Researcher: A phenylalanine near the start of a helix marks this site on methylated-DNA-[protein]-cysteine S-methyltransferase from the Rhizobium/Agrobacterium group.

The target is: MRRIRYSTVSTAMGFCAFAWHDGGICRFQLPVDLEDDAKAHLLRRVPNAEHCEPGVEAKHLLEKVRAYFTGQRVEFHDTKLDIGAQSGFFSTVYEVVRAMPWGTSKTYGEIARELNTPPQAAQIVGQAMAKNPLPLLIPCHRVLAAGGKLGGFSAEGGVKTKQRMLELEGLFKNKPKLEQASLF

The starting minibinder is: HLDIPKLKQMIEIIERDIRNGMSEKRRKLYILLIEEGLQTFSDQFSEAFKKRQRIVLAKLKAMQ

Co-folded model of the target and the binder:
């Protein structure tokens, strides 16, 4: 059995966690308020992971994650990933989504169309986004419902985390729609 | 929530493309797409719709 290691990361948006082995980064936890919760969420998905201080490669990821959550333009293209046992369709979707630049967005239907599948396949694209083992690194937060709406986002953190990440990238410029209505 | 009518439209489009011909790349991708949909949503599909998808999948695999 591969030896899986993990670490937590303190960021401006809270605590992330990630897991890795010799084959690359295999799990990522989006920020939550408490370090113990980030750890618990990660370990639910990779229960055999042992805490370890990051080596050179994992430390590079840690530094990029911190920079991203301050609002800096950061790309993760050079990070070695192991997405695990994914269907061939999900793998194809993740390749397309991983190529999306910082500060851009596409709809689920647009992703389906880029794959040369009918846009009606958007729901299956949505399942790939919901089951993404490596949010942020595979930037599923940049994939939106029709009309640029947030839509369903079932990764840890949900709609609120997706909205905050898009705001960091310069999308959805101000307050959530609900709070804008309540300011006056 | 799963939009079954949209998935039926997807299958209709794939059936049309089988009749009209398609690239090898598109054929392989349609196989992966139908396999994923059946794996993920089978409990929400009628038996008739599952059978229709299995027939389409078999046709795609036989096209070589």

How do they meet?

Modeller: The structures and every binding outcome here are computed, not measured. That phenylalanine is the target's Phe89. The binder's second helix lies across it, while the first covers Pro118 to Ile124. The binder has 64 residues, so all higher numbers belong to the target. Each mutant is built from and compared with the incumbent, the best design so far.

Researcher: Binder Ile13, in the first helix, rests on Pro118. Does p.Ile13Leu strengthen or weaken the predicted complex?

Modeller: It weakens it in the model. Leucine only grazes Pro118 and Gln120, so isoleucine's branching probably fits the proline ring better.

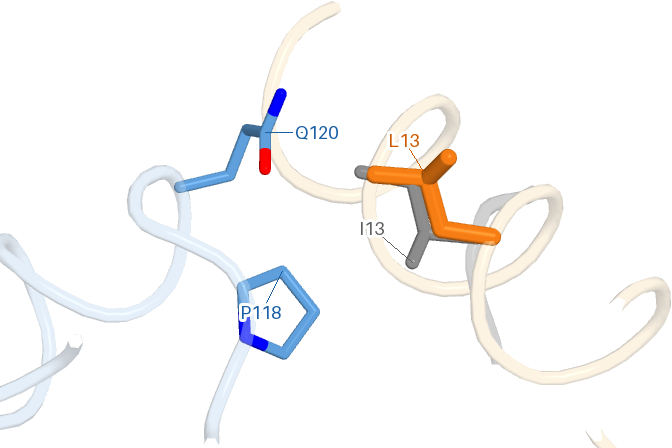
The p.Ile13Leu swap near Pro118 and Gln120, with the old side chain gray, the new one orange and target residues blue. Throughout, dashed lines are the polar contacts of just the one model drawn; only those that persist from model to model count as bonds in the text.

Researcher: Phe41, in the second helix, leans on Gln127. How does p.Phe41Trp compare with the incumbent?

Modeller: It is predicted to bind more weakly. Tryptophan reaches Gln123 and Ile124 too, but binder Arg26 loses its hydrogen bond to Asn116, and Tyr30 leaves Thr117. The bigger ring may shift the helix.

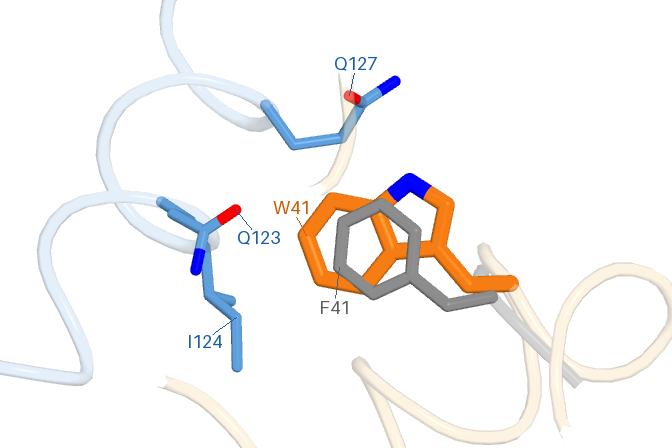
The p.Phe41Trp swap with target Gln123, Ile124 and Gln127.

Researcher: At that same contact with Gln127, what's the verdict on p.Phe41Tyr?

Modeller: Neutral, with predicted binding about unchanged, so Phe41 stays. Tyrosine touches Ile124 and Gln127, while other contacts come and go. A ring near phenylalanine's size seems acceptable.

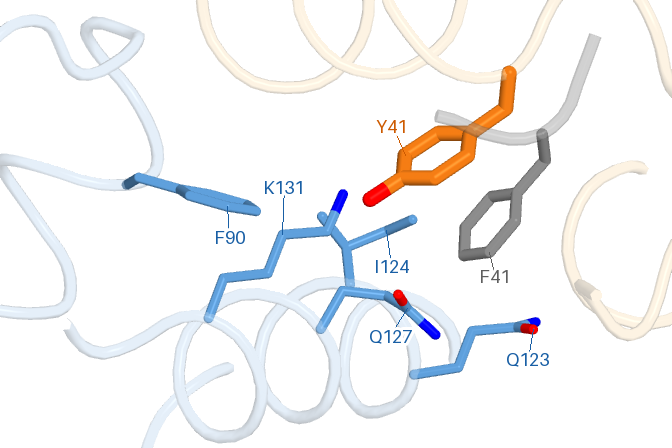
The p.Phe41Tyr swap among target Phe90, Ile124, Gln127 and Lys131.

Researcher: Leu32, in the second helix, covers Gly88 and Phe89. Does predicted binding survive p.Leu32Glu intact?

Modeller: No, it is expected to weaken. Glutamate touches the same pair, but a carboxylate probably pays for shedding water against that nonpolar surface.

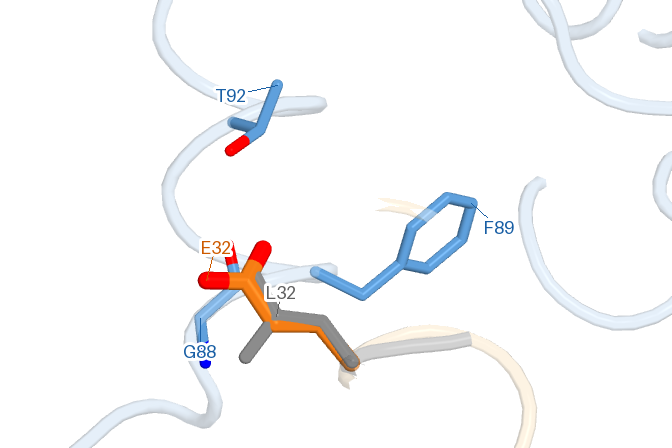
The p.Leu32Glu swap beside target Gly88, Phe89 and Thr92.

Researcher: Lys6, in the first helix, just brushes Gln120 and Gln123. Does p.Lys6Arg strengthen or weaken the modelled complex?

Modeller: Neither, appreciably, so it isn't kept. Arginine only skims Gln120, and one long cation apparently serves much like another.

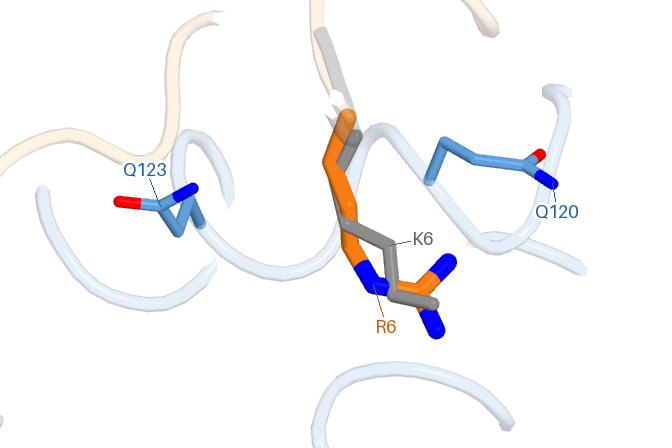
The p.Lys6Arg swap near target Gln120 and Gln123.

Researcher: Asp3, in the opening loop, has a backbone hydrogen bond with Gln123, and first-helix Leu7 sits against Ile124. Describe how p.Asp3Thr + p.Leu7Thr fares.

Modeller: Its computed binding is weaker than the incumbent's. Thr3 hardly reaches Gln123, and Thr7 trades the Ile124 contact for a hydrogen bond to Gln123. Lost nonpolar packing is a plausible cause, though the swaps' effects can't be separated.

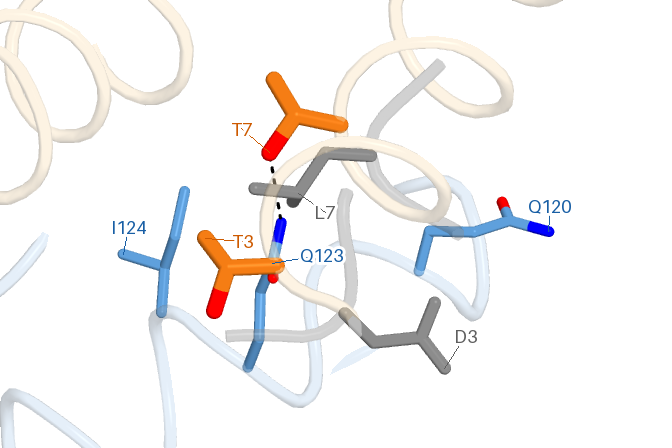
The p.Asp3Thr + p.Leu7Thr swaps with target Gln120, Gln123 and Ile124.

Researcher: Leu33, in the second helix, nestles among Phe89, Thr117, Ala121 and Ile124. What's the verdict on p.Leu33His?

Modeller: Unfavourable, with far weaker predicted binding. The mutant can't be placed reliably, so its contacts are unknown. A flat, polar ring probably suits this largely nonpolar hollow poorly.

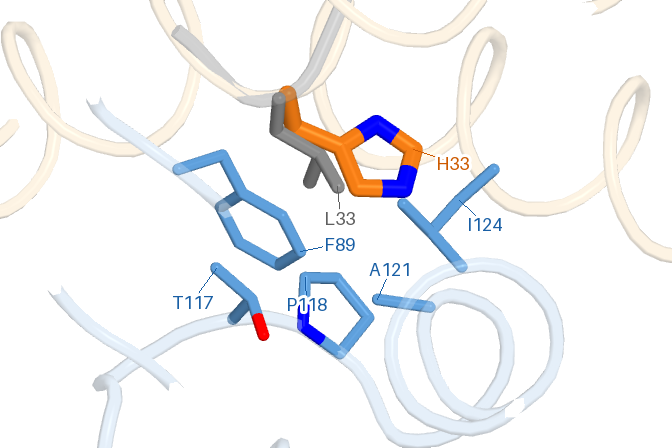
The p.Leu33His swap with target Phe89, Thr117, Ala121 and Ile124.

Researcher: Back to Leu32, over Gly88 and Phe89. Does modelled binding survive p.Leu32Gln intact?

Modeller: No, it is predicted to drop. Glutamine keeps both contacts, as glutamate does, but is uncharged. That suggests the cost lies in losing leucine's hydrophobic surface, beyond any effect of charge.

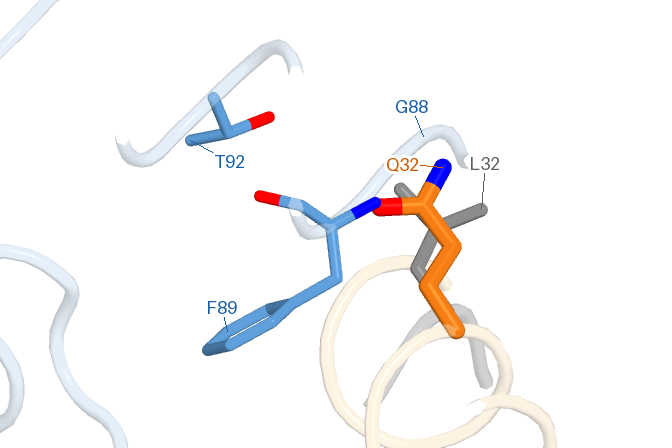
The p.Leu32Gln swap beside target Gly88, Phe89 and Thr92.

Researcher: Arg26, early in the second helix, hydrogen-bonds to Asn116's backbone, and Phe41 meets Gln127. Does p.Arg26Pro + p.Phe41Tyr strengthen or weaken the predicted complex?

Modeller: It does neither, and the incumbent stands. Pro26 rests against Asn116, and Tyr41 again touches Ile124 and Gln127. Since tyrosine alone is also neutral, Arg26's hydrogen bond looks dispensable.

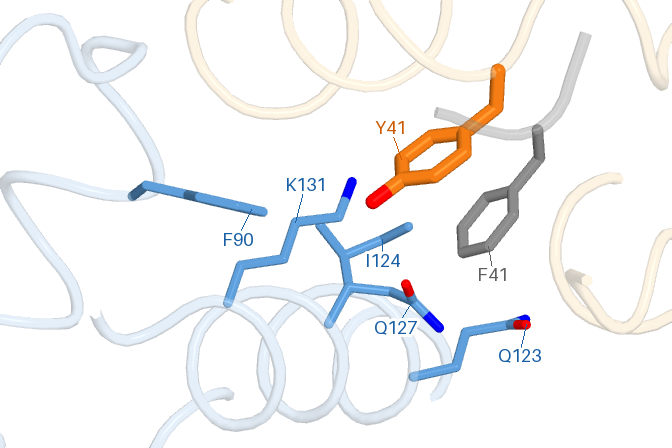
The p.Phe41Tyr swap of this pair, near target Phe90, Ile124 and Gln127.

Researcher: His1, at the binder's tip, scarcely reaches Gln123. Does computed binding survive p.His1Leu intact?

Modeller: Yes, it is predicted to stay about level, and His1 remains. Leucine is just as peripheral, which probably explains the indifference.

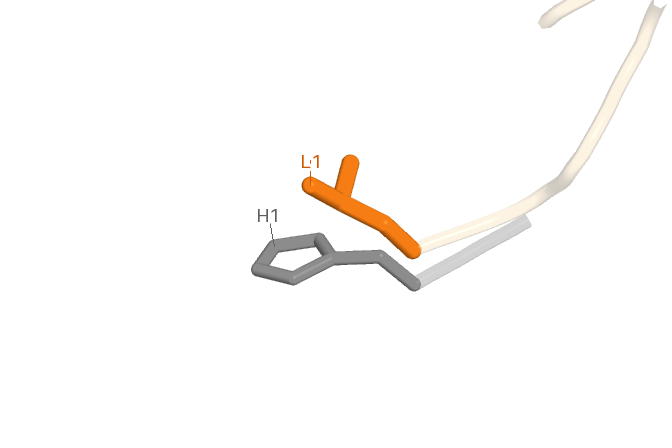
The p.His1Leu swap, with no target residue close enough to draw.

Researcher: Thr40, in the second helix, lies against Gln127. What's the verdict on p.Thr40Asp?

Modeller: Favourable: predicted binding improves, and this becomes the incumbent. Aspartate only lightly touches Phe90 and Lys131, but its negative charge may attract the lysine. Binder Leu2 also settles onto Gln123, Ile124 and Gln127, although it does that in the neutral double mutant too.

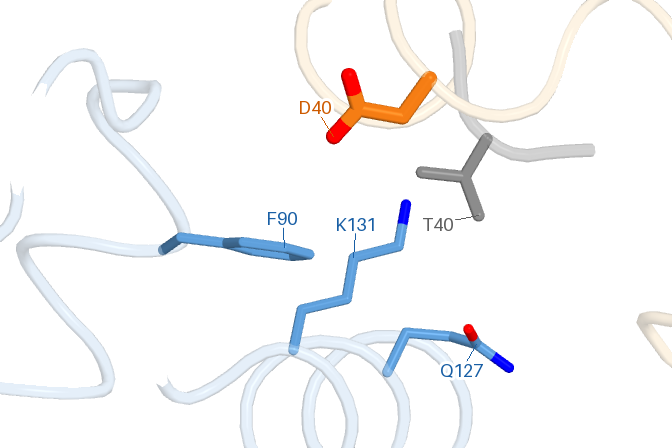
The p.Thr40Asp swap with target Phe90, Gln127 and Lys131.

Researcher: Lys6 now rests on Gln120, and Leu33 still contacts Phe89, Thr117, Ala121 and Ile124. Does predicted binding survive p.Lys6Trp + p.Leu33Ile intact?

Modeller: No, it falls sharply in the model, and no trustworthy arrangement emerges. Isoleucine branches closer to the backbone and might misfit the hollow, but the bulky tryptophan could also be responsible.

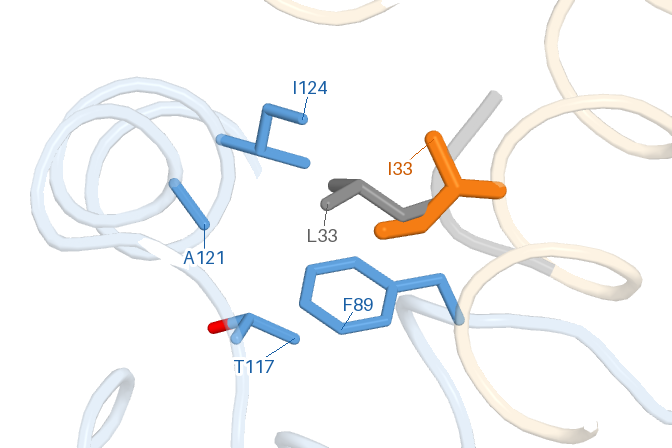
The p.Leu33Ile swap with target Phe89, Thr117, Ala121 and Ile124.

Researcher: In the second helix, Leu29 now touches Leu115, while Glu36 hydrogen-bonds to Ser87 and lies against Phe89 and Phe90. Does p.Leu29Ile + p.Glu36Gln strengthen or weaken the modelled complex?

Modeller: It is predicted to strengthen it greatly, and both swaps carry forward. Ile29 contacts Phe89, Thr92 and Thr117. Gln36 keeps glutamate's contacts and adds a hydrogen bond to Phe90's backbone. Better packing, the added bond and removing a charge beside aromatic rings could all help, so neither swap gets sole credit.

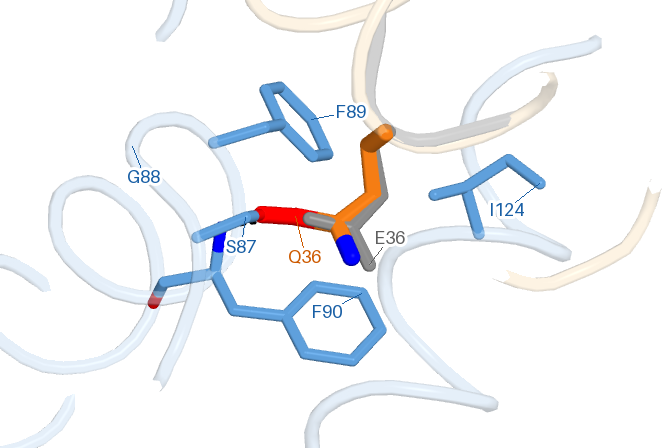
The p.Glu36Gln swap near target Ser87, Phe89 and Phe90.

Researcher: Lys6 still leans on Gln120. Describe how p.Lys6Ala compares with the incumbent.

Modeller: It is expected to bind more tightly, and takes over as incumbent. Alanine still touches Gln120, so the contacts don't explain the gain. Its preference for helices, or having no flexible chain to immobilize, may help.

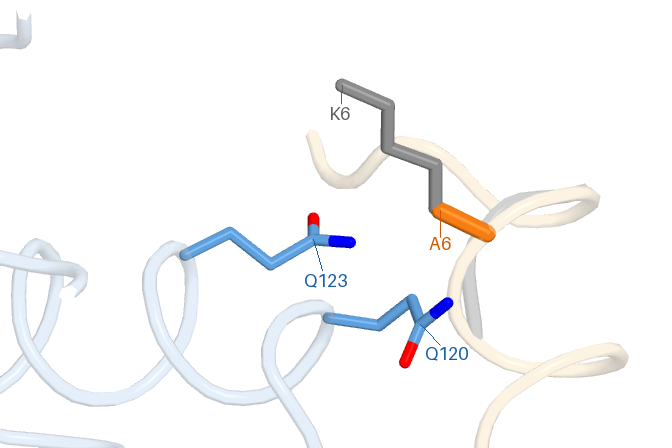
The p.Lys6Ala swap near target Gln120 and Gln123.

Researcher: Met10, in the first helix, spans Pro118, Gln120 and Ala121, and Arg26 bonds to Asn116's backbone. What's the verdict on p.Met10Lys + p.Arg26Tyr?

Modeller: Unfavourable, with much weaker computed binding and no dependable placement. I suspect the charge introduced against Pro118 and Ala121, since position 26 tolerates proline, but tyrosine there isn't examined alone.

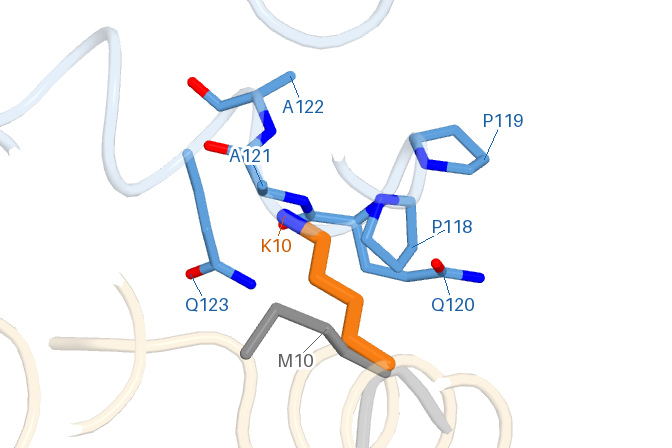
The p.Met10Lys swap, laid onto the earlier design's pose, near target Pro118, Gln120 and Ala121.

Researcher: Gln36 hydrogen-bonds to Ser87 and Phe90's backbone while touching both target phenylalanines. Does modelled binding survive p.Gln36Phe intact?

Modeller: No, it is predicted to weaken. The ring presses against Ser87, Phe90 and Ile124 but can't make those hydrogen bonds, and binder Leu2 loses its contacts. This spot seems to favor a polar partner despite its aromatic neighbours.

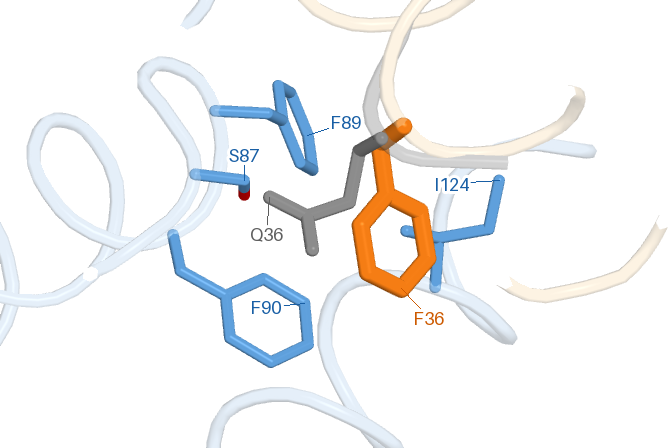
The p.Gln36Phe swap with target Ser87, Phe89, Phe90 and Ile124.

Researcher: Phe41 now covers Ile124 as well as Gln127. Does p.Phe41Gln strengthen or weaken the computed complex?

Modeller: It weakens it in the prediction. Gln41 hydrogen-bonds to Gln127 but leaves Ile124, and binder Gln36 loses its hydrogen bonds. The ring may help seat this stretch of helix.

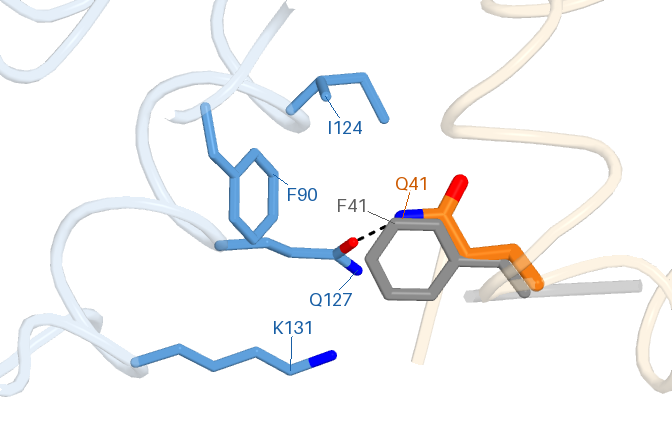
The p.Phe41Gln swap among target Phe90, Ile124, Gln127 and Lys131.

Researcher: Leu33 remains among Phe89, Thr117, Ala121 and Ile124. How does p.Leu33Phe compare with the incumbent?

Modeller: Its modelled binding is weaker. Phenylalanine loses Thr117 while keeping the others, and binder Ala6, Leu7 and Gln9 lose contacts with Gln120 or Ile124. The larger ring may prop the first helix away, so hydrophobicity alone seems insufficient.

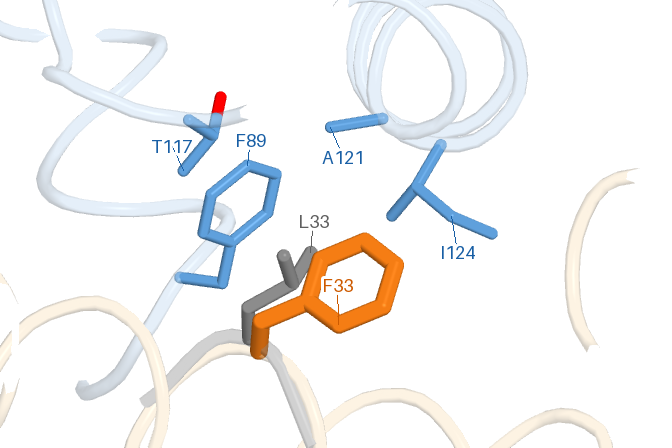
The p.Leu33Phe swap with target Phe89, Thr117, Ala121 and Ile124.

Researcher: Which design comes out best overall?

Modeller: The one carrying p.Lys6Ala + p.Leu29Ile + p.Glu36Gln + p.Thr40Asp. It is predicted to bind far better than the start, with a confidently modelled interface in which Asp40 forms a salt bridge with target Lys131.

Its sequence is: HLDIPALKQMIEIIERDIRNGMSEKRRKIYILLIEQGLQDFSDQFSEAFKKRQRIVLAKLKAMQ

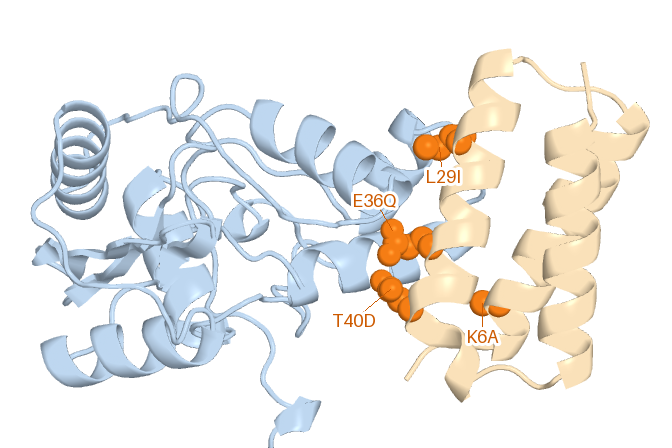
The final complex, with the target pale blue, the binder pale orange and side chains that differ from the start as orange spheres.

Researcher: So what does this target want from a binder?

Modeller: The predictions favor a closely fitted nonpolar core: Leu33 in the hollow between target Phe89 and Ile124, Leu32 over Gly88 and Phe89, Ile13 on Pro118, and phenylalanine or tyrosine at 41. Leu7, Met10 and Ile29 appear to extend that core, though their evidence comes from paired swaps. Around it, they favor a neutral hydrogen-bonding amide at 36 for Ser87 and Phe90's backbone, an acid at 40 facing Lys131, and a small residue at 6. Positions 1 and 26 show some latitude.

They disfavor polar side chains at 32, rings at 33 or 36, leucine at 13, and either tryptophan or glutamine at 41. A swap that adds a local contact can still lower predicted binding when contacts elsewhere are lost.